# Reading the interface between a minibinder and a RecA/RadA recombinase

The starting design was a 77-residue minibinder that laid one strand and one helix against a RecA/RadA recombinase from Gammaproteobacteria.

Target sequence: MGAVVALDSLLDERRVWKGRPAVQAARLPSTGHARLDAVLPGGGWPESALTEILIAGEGVGELQLLWPTLARLSASGERVVLVAPPHVPYPQAWLGAGVDLRQLSVIQAAPRDALWAAEQCLRSGSCGAVLCWPQQADDRALRRLQVAAESGQTLAFAYRSLEEAINPSPASLRLAIDGRPAQLRVLKCRGGLAYPAPIAFGAGH

Starting binder: MEIKHKDLLLIYIKENGKVQVYYLSDEGKVLVVELPKENFSFFENGFTAKNGKVRPAEISPEKKPFIELYVKLLKEQ

Modelled complex:
């Protein structure tokens, strides 16, 4: 059998690194979008938590929102996992955004197994971020994702229909993307206020 | 056996309780190992196959364009 011992040590160091106490404004990982950072209480993504991204339909810039984050994580050697994405990834777009494809993993699964897989990846603490597209997820399923993100000290992103904006959610951050050009709204932010004014993002130059 | 994360192409969790892990061998071939879901360890020390069987990938027409494009781009990085 080969040597398998060092990975557990790396995982422990990664968990300690991600678990360092947050100085609320200074330590949260920047979203890569200055206008969004400015309205978030910690200046970035909520740590070890679930963020919902509510979209009217696919292809509205929803991945562009995350590309700076995914590029940063993958460049630092952290794994990014896509769980049951609705379309075959278009790798050239991801390379163009700076994502290191060697750190990208794709899991295909039916909805129940997809939720299970997302939870397992999050809880493992071995990923920098997990992106999922939960279908027909109820409050209980979302709470499991939130808890798993906390346990594994991992960023969780769940893409859901904009229609879910009328329903309560346990997520620490809820964002909506709609409009032409696509614009972002903060619907819910734990520790802060909703920010209903639209925020421009994406290819802003 | 161990499969390094950098060689991992796709994980398919089947409804029958099996997991298929597609990966790129050192020789550049696409292989698949299939094992019970309970014998699969997610992203920890890589992938350790208990009772998994390795074979050349039988890539369905639906998966083939994704696998081939992904392999091409991984080799270019």
């Amino acid at each position: 059998m080969g040597a398998v011992v060092a990975l557990d040590s790396l995982l422990d160091e990664r968990r300690v690194w991600k678990g360092r106490p947050a100085v609320q404004a200074a330590r949260l990982p920047s979203t890569g979008h200055a206008r969004l950072d400015a309205v978030l209480p910690g200046g970035g993504w909520p740590e070890s938590a679930l963020t919902e991204i509510l979209i009217a339909g696919e292809g509205v810039g929803e991945l562009q929102l995350l590309w700076p984050t995914l590029a940063r994580l993958s460049a630092s050697g952290e794994r990014v996992v896509l769980v049951a994405p609705p379309h075959v990834p278009y790798p050239q777009a991801w390379l163009g955004a700076g994502v290191d494809l060697r750190q990208l993993s794709v899991i295909q699964a039916a909805p129940r197994d997809a939720l299970w897989a997302a939870e397992q990846c999050l809880r493992s603490g071995s990923c920098g971020a997990v992106l999922c597209w939960p279908q027909q997820a109820d409050d209980r399923a979302l709470r499991r994702l939130q808890v798993a993100a906390e346990s594994g000290q991992t960023l969780a992103f769940a893409y859901r229909s904009l229609e879910e904006a009328i329903n309560p959610s346990p997520a620490s951050l809820r964002l909506a993307i709609d409009g032409r050009p696509a614009q972002l709204r903060v619907l819910k932010c734990r520790g802060g206020l909703a920010y209903p004014a639209p925020i421009a993002f994406g290819a802003g130059h | 056996m161990e499969i390094k994360h950098k060689d991992l192409l796709l994980i398919y969790i089947k409804e029958n309780g099996k997991v298929q892990v597609y990966y790129l061998s050192d020789e550049g071939k696409v292989l698949v190992v299939e094992l019970p879901k309970e014998n699969f360890s997610f992203f920890e020390n890589g992938f350790t196959a208990k009772n998994g069987k390795v074979r050349p990938a039988e890539i369905s027409p639906e998966k083939k364009p994704f696998i081939e494009l992904y392999v091409k781009l991984l080799k270019e990085q």

All structures were computed rather than measured, as was every verdict on whether a mutation strengthened, weakened or maintained binding.

The binder's second strand paired with a target strand, through backbone hydrogen bonds from Ile11 to target Val106 and Gln108 and from Ile13 to Gln108. On one side of this pairing, binder Ile13, Lys37 and Phe42 met the target helix bearing Asp113, Trp116 and Cys121. On the other, the binder's helix set Phe66, Leu69, Tyr70, Leu73 and Leu74 against a largely hydrophobic patch that included target Val88, Pro91, Leu95 and Leu101. Binder His5 reached target Arg79 from a loop. Throughout, residues numbered up to 77 are the binder's, and those numbered higher are the target's.

## Tyrosine 12 to threonine, isoleucine 13 to glutamate, leucine 74 to aspartate

This variant scored far below the starting design, which remained the running best. Tyr12 had rested on target Gln108, Ile13 on Ile107, Ala109, Asp113 and Trp116, and Leu74 on Leu101 and Arg102. The mutated binder could not be placed reliably. Putting carboxylates against hydrophobic surfaces, one of them beside Asp113, was probably costly, though the three effects cannot be separated.

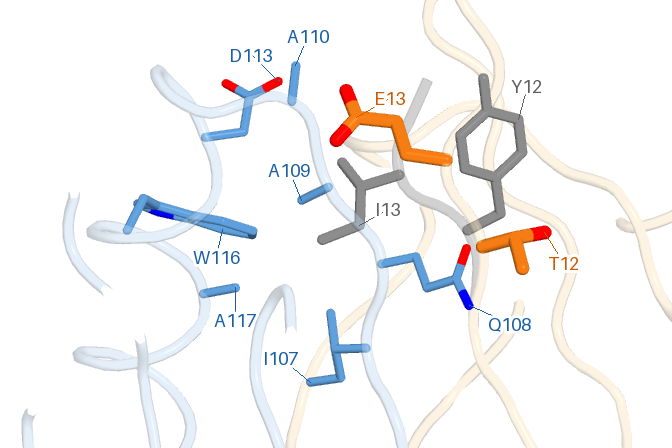
Isoleucine 13 to glutamate and tyrosine 12 to threonine near target Ile107, Gln108, Asp113 and Trp116, with old side chains gray, new ones orange and target residues blue. These views use one predicted model apiece and draw its polar contacts as dashes; a bond that most other predictions lack is treated as absent in the text.

## Histidine 5 to glutamate, phenylalanine 66 to tyrosine

Together these mutations were predicted to boost binding, and the variant became the running best. Glu5 replaced histidine's backbone hydrogen bond to target Arg79 with a salt bridge. Tyr66 kept Val88 but traded Pro89 and Val106 for Pro91. The new charge pair is a plausible source of the gain, although neither mutation was tested alone.

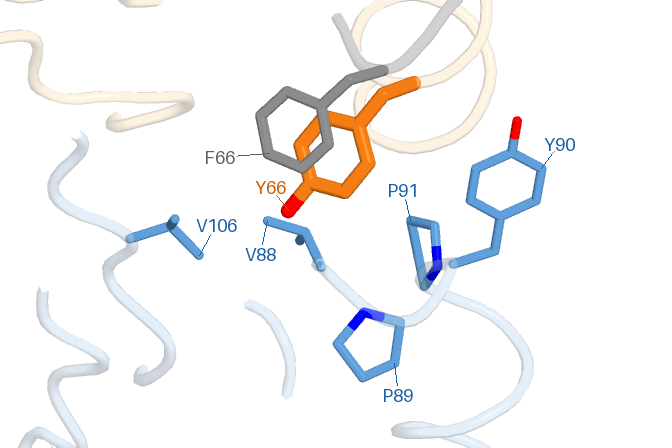
Phenylalanine 66 to tyrosine beside target Val88, Pro89, Pro91 and Val106.

## Phenylalanine 43 to asparagine, phenylalanine 47 to aspartate

The pair ranked level with the running best and was not kept. Phe43 had made a backbone hydrogen bond to target Arg79, whereas Asn43 only grazed Ser126. Phe47 had leaned on Arg79, and Asp47 found no lasting partner. Elsewhere, binder Lys63 gained a hydrogen bond to Gln108. Neither ring seemed essential to the interface.

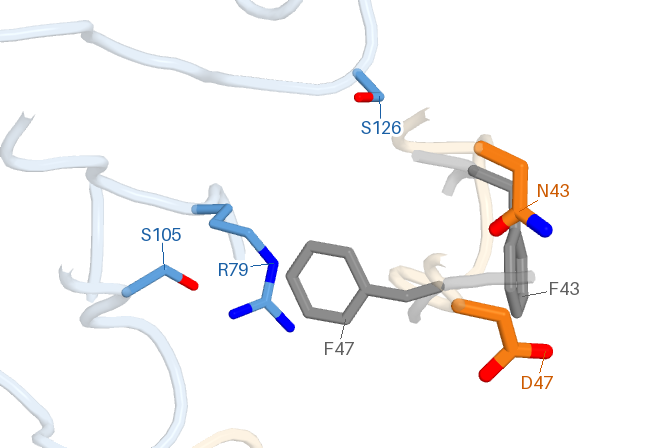
Phenylalanine 43 to asparagine and phenylalanine 47 to aspartate, with target Arg79, Ser105 and Ser126.

## Phenylalanine 42 to tyrosine, tyrosine 66 to asparagine

These mutations were predicted to diminish binding sharply and were dropped. Tyr42 retained the contacts with target Arg79 and Cys121 and added Val81, while Asn66 held Val88 but lost Pro91. A small amide probably covered this nonpolar patch poorly, and the added hydroxyl at 42 may have been awkward to bury.

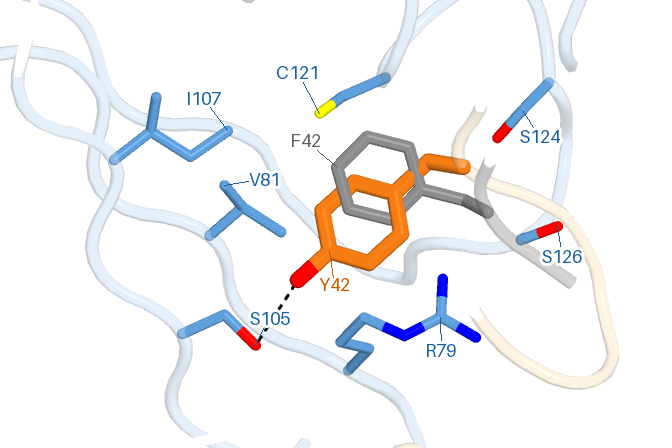
Phenylalanine 42 to tyrosine among target Arg79, Val81, Ile107 and Cys121.

## Lysine 6 to arginine, glutamine 77 to serine

This variant ranked worse, leaving the running best in place. Arg6 lay against target Arg102, as the lysine had. Gln77 had touched Leu95 and hydrogen-bonded to Asp100, but Ser77 merely brushed Arg102, and binder Tyr70 also lost Pro91. The contacts suggest that serine was too short to secure the binder's C-terminal end, though Arg6 may have contributed.

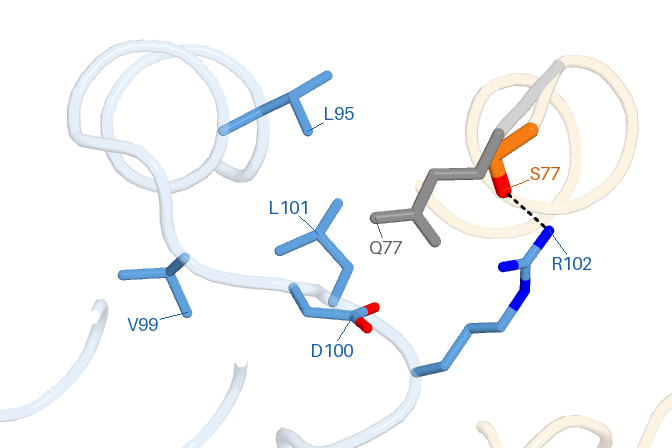
Glutamine 77 to serine near target Leu95, Asp100 and Arg102.

## Tyrosine 66 to phenylalanine, tyrosine 70 to lysine

The variant scored far above the running best and replaced it. Where Tyr66 had touched target Val88 and Pro91, Phe66 covered Val88, Pro89, Leu104 and Val106. Lys70 gave up tyrosine's contacts with Pro91 and Leu101, kept the hydrogen bond to the Leu104 backbone and lay along Arg102.

The rest of the helix adjusted. Binder Pro65 reached Pro91, Leu69 reached Leu101 and Lys63 hydrogen-bonded to Gln108, while Leu73 left Pro91 and Gln92 and Leu74 left Leu101. A flexible donor in place of a bulky ring at 70 may have let the helix settle more comfortably around Phe66.

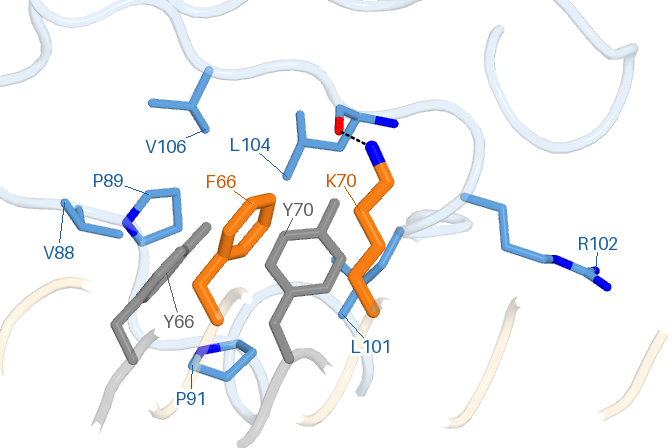
Tyrosine 66 to phenylalanine and tyrosine 70 to lysine, with target Val88, Pro89, Arg102, Leu104 and Val106.

## Glutamate 5 to serine, leucine 8 to isoleucine, lysine 70 to tyrosine

This combination ranked far worse and was discarded. Ser5 exchanged the salt bridge to target Arg79 for a backbone hydrogen bond, and position 8 stayed at the fringe. Tyr70 recovered Pro91 and Leu101, but binder Pro65 lost Pro91, Phe66 lost Leu104 and Leu69 lost Leu101. With Phe66 still present, this reversal suggests that position 70 influenced how the helix sat, though the missing salt bridge could also have mattered.

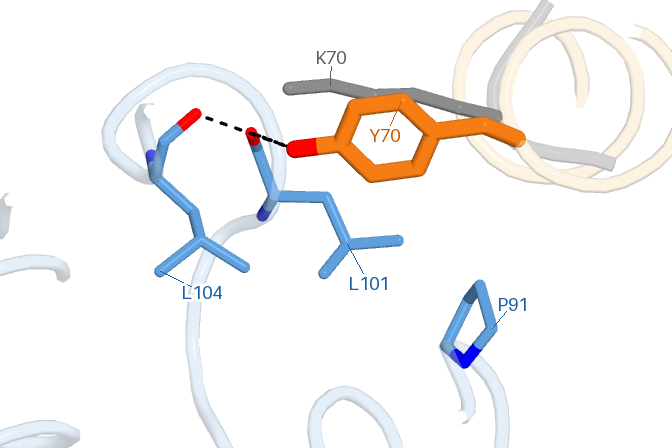
Lysine 70 to tyrosine near target Pro91, Leu101 and Leu104, with the old binder superimposed on the new pose.

## Glutamate 5 to histidine, phenylalanine 43 to glycine, lysine 63 to tryptophan

Predicted to boost binding, all three mutations passed into a new running best. Lys63 had offered a hydrogen bond to target Gln108, whereas Trp63 spread across Val88, Pro89, Val106 and Gln108, taking over Val88 from Phe66. His5 traded the Arg79 salt bridge for a backbone hydrogen bond and also touched Ser126. Position 43 remained marginal, and binder Pro65 lost Pro91. Burial of nonpolar surface under the broad indole is the likeliest explanation, although it was not isolated.

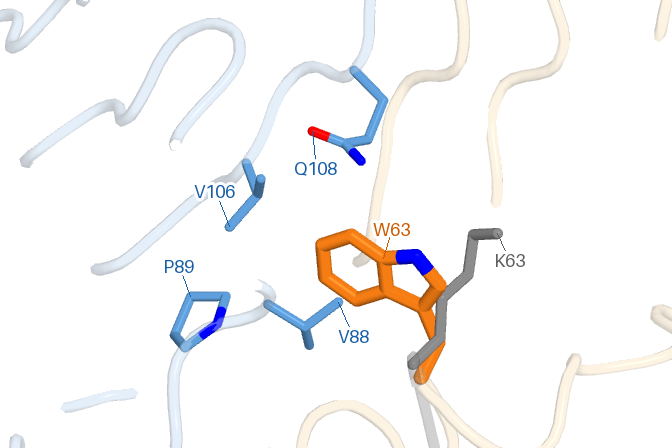
Lysine 63 to tryptophan against target Val88, Pro89, Val106 and Gln108.

## Glutamate 44 to lysine, leucine 69 to isoleucine

Predicted binding was essentially unchanged, and the running best stood. Residue 44 only skimmed target Ser124 and Ser126 with either charge. Leu69 had spanned Pro91, Leu95 and Leu101, while Ile69 reached only Pro91. The contacts do not explain why that loss cost so little.

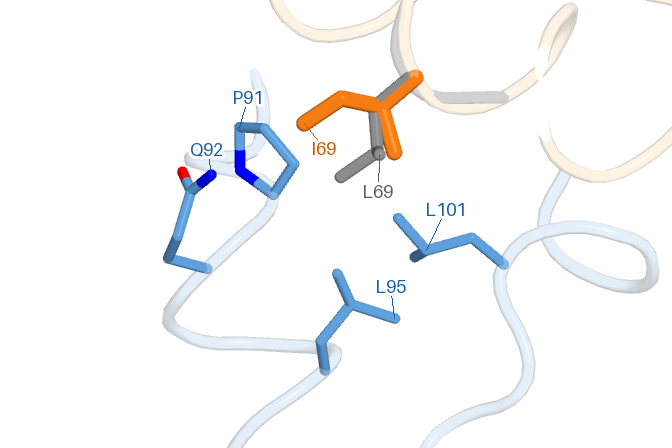
Leucine 69 to isoleucine beside target Pro91, Gln92, Leu95 and Leu101.

## Histidine 5 to serine, tryptophan 63 to leucine

The pair scored below the running best and was set aside. Ser5 hydrogen-bonded to target Arg79 but lacked histidine's packing there and on Ser126. Leu63 kept Val88 and lost Pro89, Val106 and Gln108. New contacts from binder Phe47 to Arg79 and Pro65 to Pro91 evidently did not compensate. Position 63 seemed to need breadth as well as hydrophobicity, though Ser5 may share the blame.

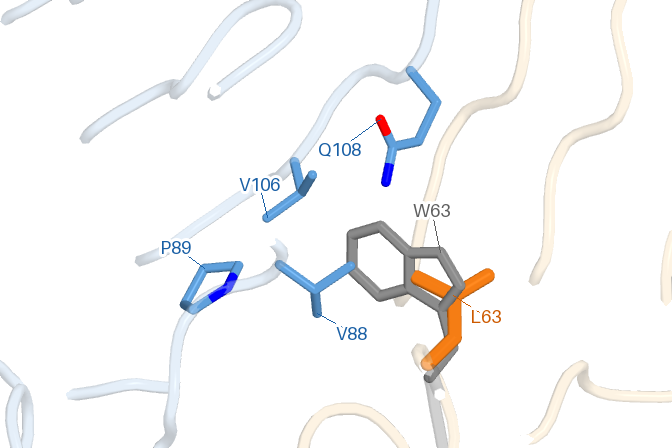
Tryptophan 63 to leucine, with target Val88, Pro89, Val106 and Gln108.

## Isoleucine 13 to asparagine, glycine 43 to tyrosine

This variant ranked far worse and went no further. It gave no trustworthy pose, so only the old contacts can be read. Ile13 had nestled against target Ile107 and Trp116, where an amide might struggle to satisfy its hydrogen bonds. Gly43 had been peripheral, near Ser124 and Ser126, and that position had earlier accommodated phenylalanine, making Asn13 the stronger suspect.

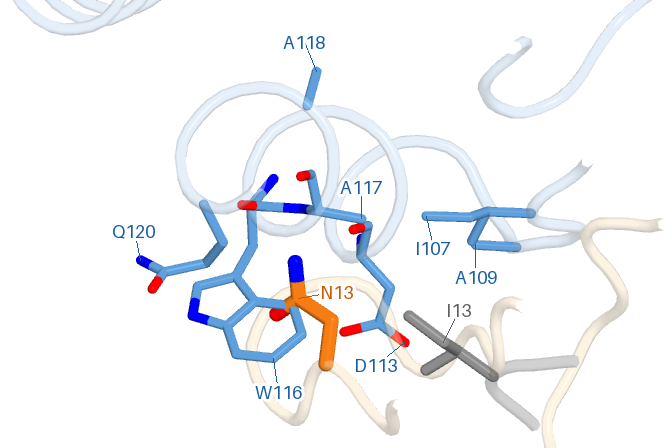
Isoleucine 13 to asparagine near target Ile107, Asp113 and Trp116, with the variant superimposed on the earlier design's pose.

## Isoleucine 13 to threonine, phenylalanine 66 to isoleucine

The variant scored on a par with the running best and was not adopted. Thr13 lost target Ile107 and Trp116, but preserved the backbone pairing with Gln108 and added hydrogen bonds to Ala110 and Asp113. Threonine is beta-branched like isoleucine, which suits a strand, and its new bonds may have offset the lost packing. Ile66 stayed on nonpolar surface, shifting from Pro89, Leu104 and Val106 to Pro91 and Leu101.

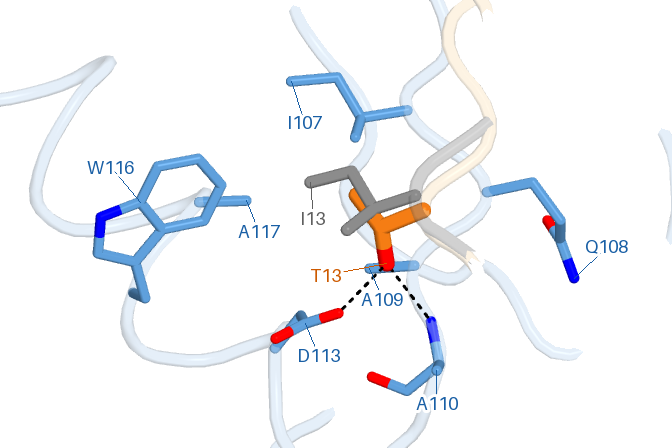
Isoleucine 13 to threonine among target Ile107, Gln108, Ala110, Asp113 and Trp116.

## Isoleucine 11 to methionine, lysine 37 to phenylalanine

The ranking hardly moved, and neither mutation was retained. Met11 reproduced isoleucine's backbone bonds to target Val106 and Gln108 and its contact with Ile107. Phe37 stayed against Trp116 but could not form lysine's salt bridge to Asp113. That bridge appeared dispensable, unless gains elsewhere, such as a hydrogen bond from binder Lys70 to Ser105, masked its loss.

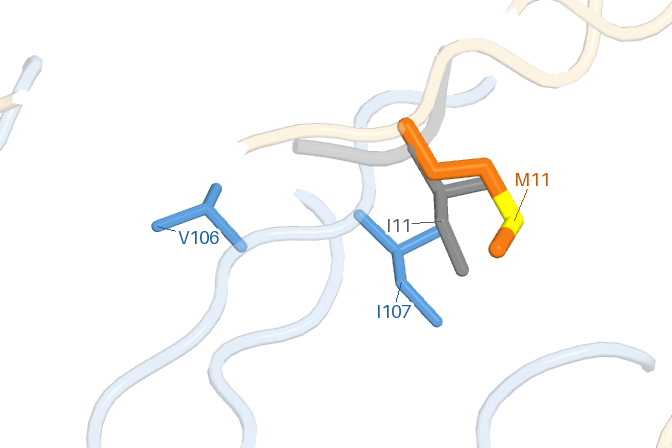
Isoleucine 11 to methionine beside target Val106 and Ile107.

## Leucine 8 to serine, glutamate 15 to phenylalanine, leucine 69 to arginine

These three ranked about even with the running best, which was carried forward unchanged. Ser8 lost leucine's faint contacts with target Arg79 and Ser105, and Phe15 rested on Ala110 as glutamate had. Arg69 covered Pro91, Leu95 and Leu101 just as leucine did, presumably using the aliphatic part of its side chain.

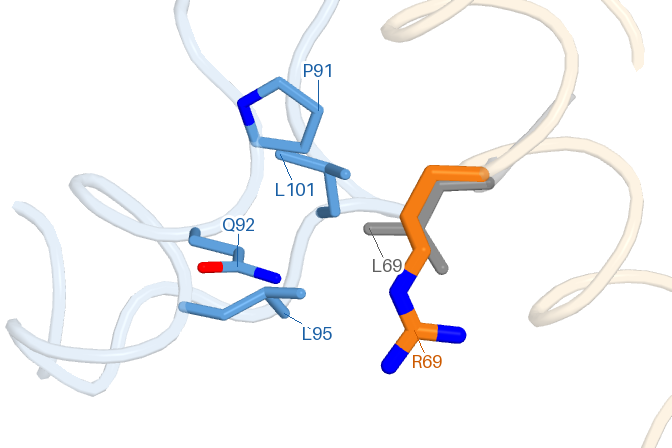
Leucine 69 to arginine near target Pro91, Gln92, Leu95 and Leu101.

## Isoleucine 11 to leucine, phenylalanine 66 to proline, leucine 74 to alanine

This set was predicted to diminish binding greatly and was rejected. Ile11 had paired with the target strand, Phe66 had covered Pro89, Leu104 and Val106, and Leu74 had touched Arg102. No dependable complex emerged for the variant. Proline lacks a backbone amide hydrogen and may have distorted the helix, but the other mutations cannot be cleared.

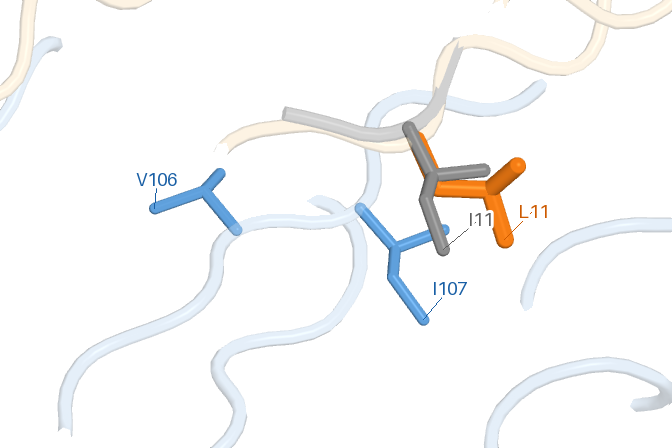
Isoleucine 11 to leucine, with target Val106 and Ile107.

## The overall best and what this target wants

The overall best was the variant that introduced Trp63, and it ranked far better than the start, with a confidently predicted interface. Because positions 5 and 66 had reverted, its net mutations were phenylalanine 43 to glycine, lysine 63 to tryptophan and tyrosine 70 to lysine.

Final binder: MEIKHKDLLLIYIKENGKVQVYYLSDEGKVLVVELPKENFSFGENGFTAKNGKVRPAEISPEWKPFIELKVKLLKEQ

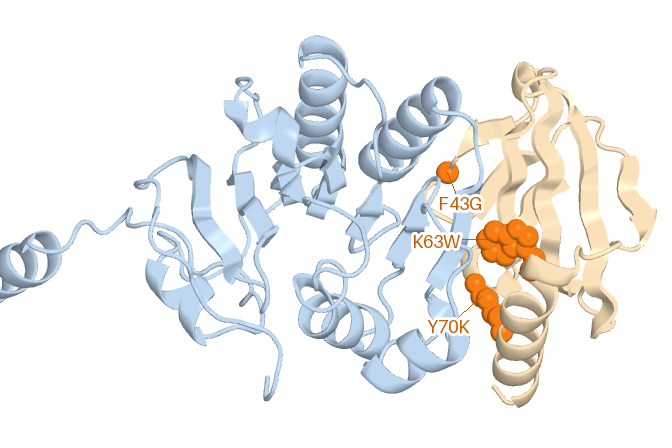
The whole final complex, with the target pale blue, the binder pale orange and side chains that differ from the start as orange spheres.

The predictions favor a binder whose residues 11 and 13 pair through the backbone with target Val106 and Gln108. Isoleucine or methionine suited 11, and beta-branched isoleucine or threonine suited 13, with Phe42 packing nearby on Ile107, Trp116 and Cys121. Along the helix, they favor a broad aromatic at 63 over Val88, Pro89 and Val106, a sizeable hydrophobic residue at 66, and lysine over tyrosine at 70, bonded to the Leu104 backbone. Aliphatic packing from 69, 73 and 74 completed that face, while histidine or glutamate at 5 engaged Arg79.

Positions 15, 37, 44, 47 and 69 tolerated the mutations tried. Although each came with other mutations, the predictions argue against glutamate or asparagine at 13, tyrosine at 42, leucine at 63, asparagine or proline at 66, aspartate or alanine at 74, and serine at 5 or 77.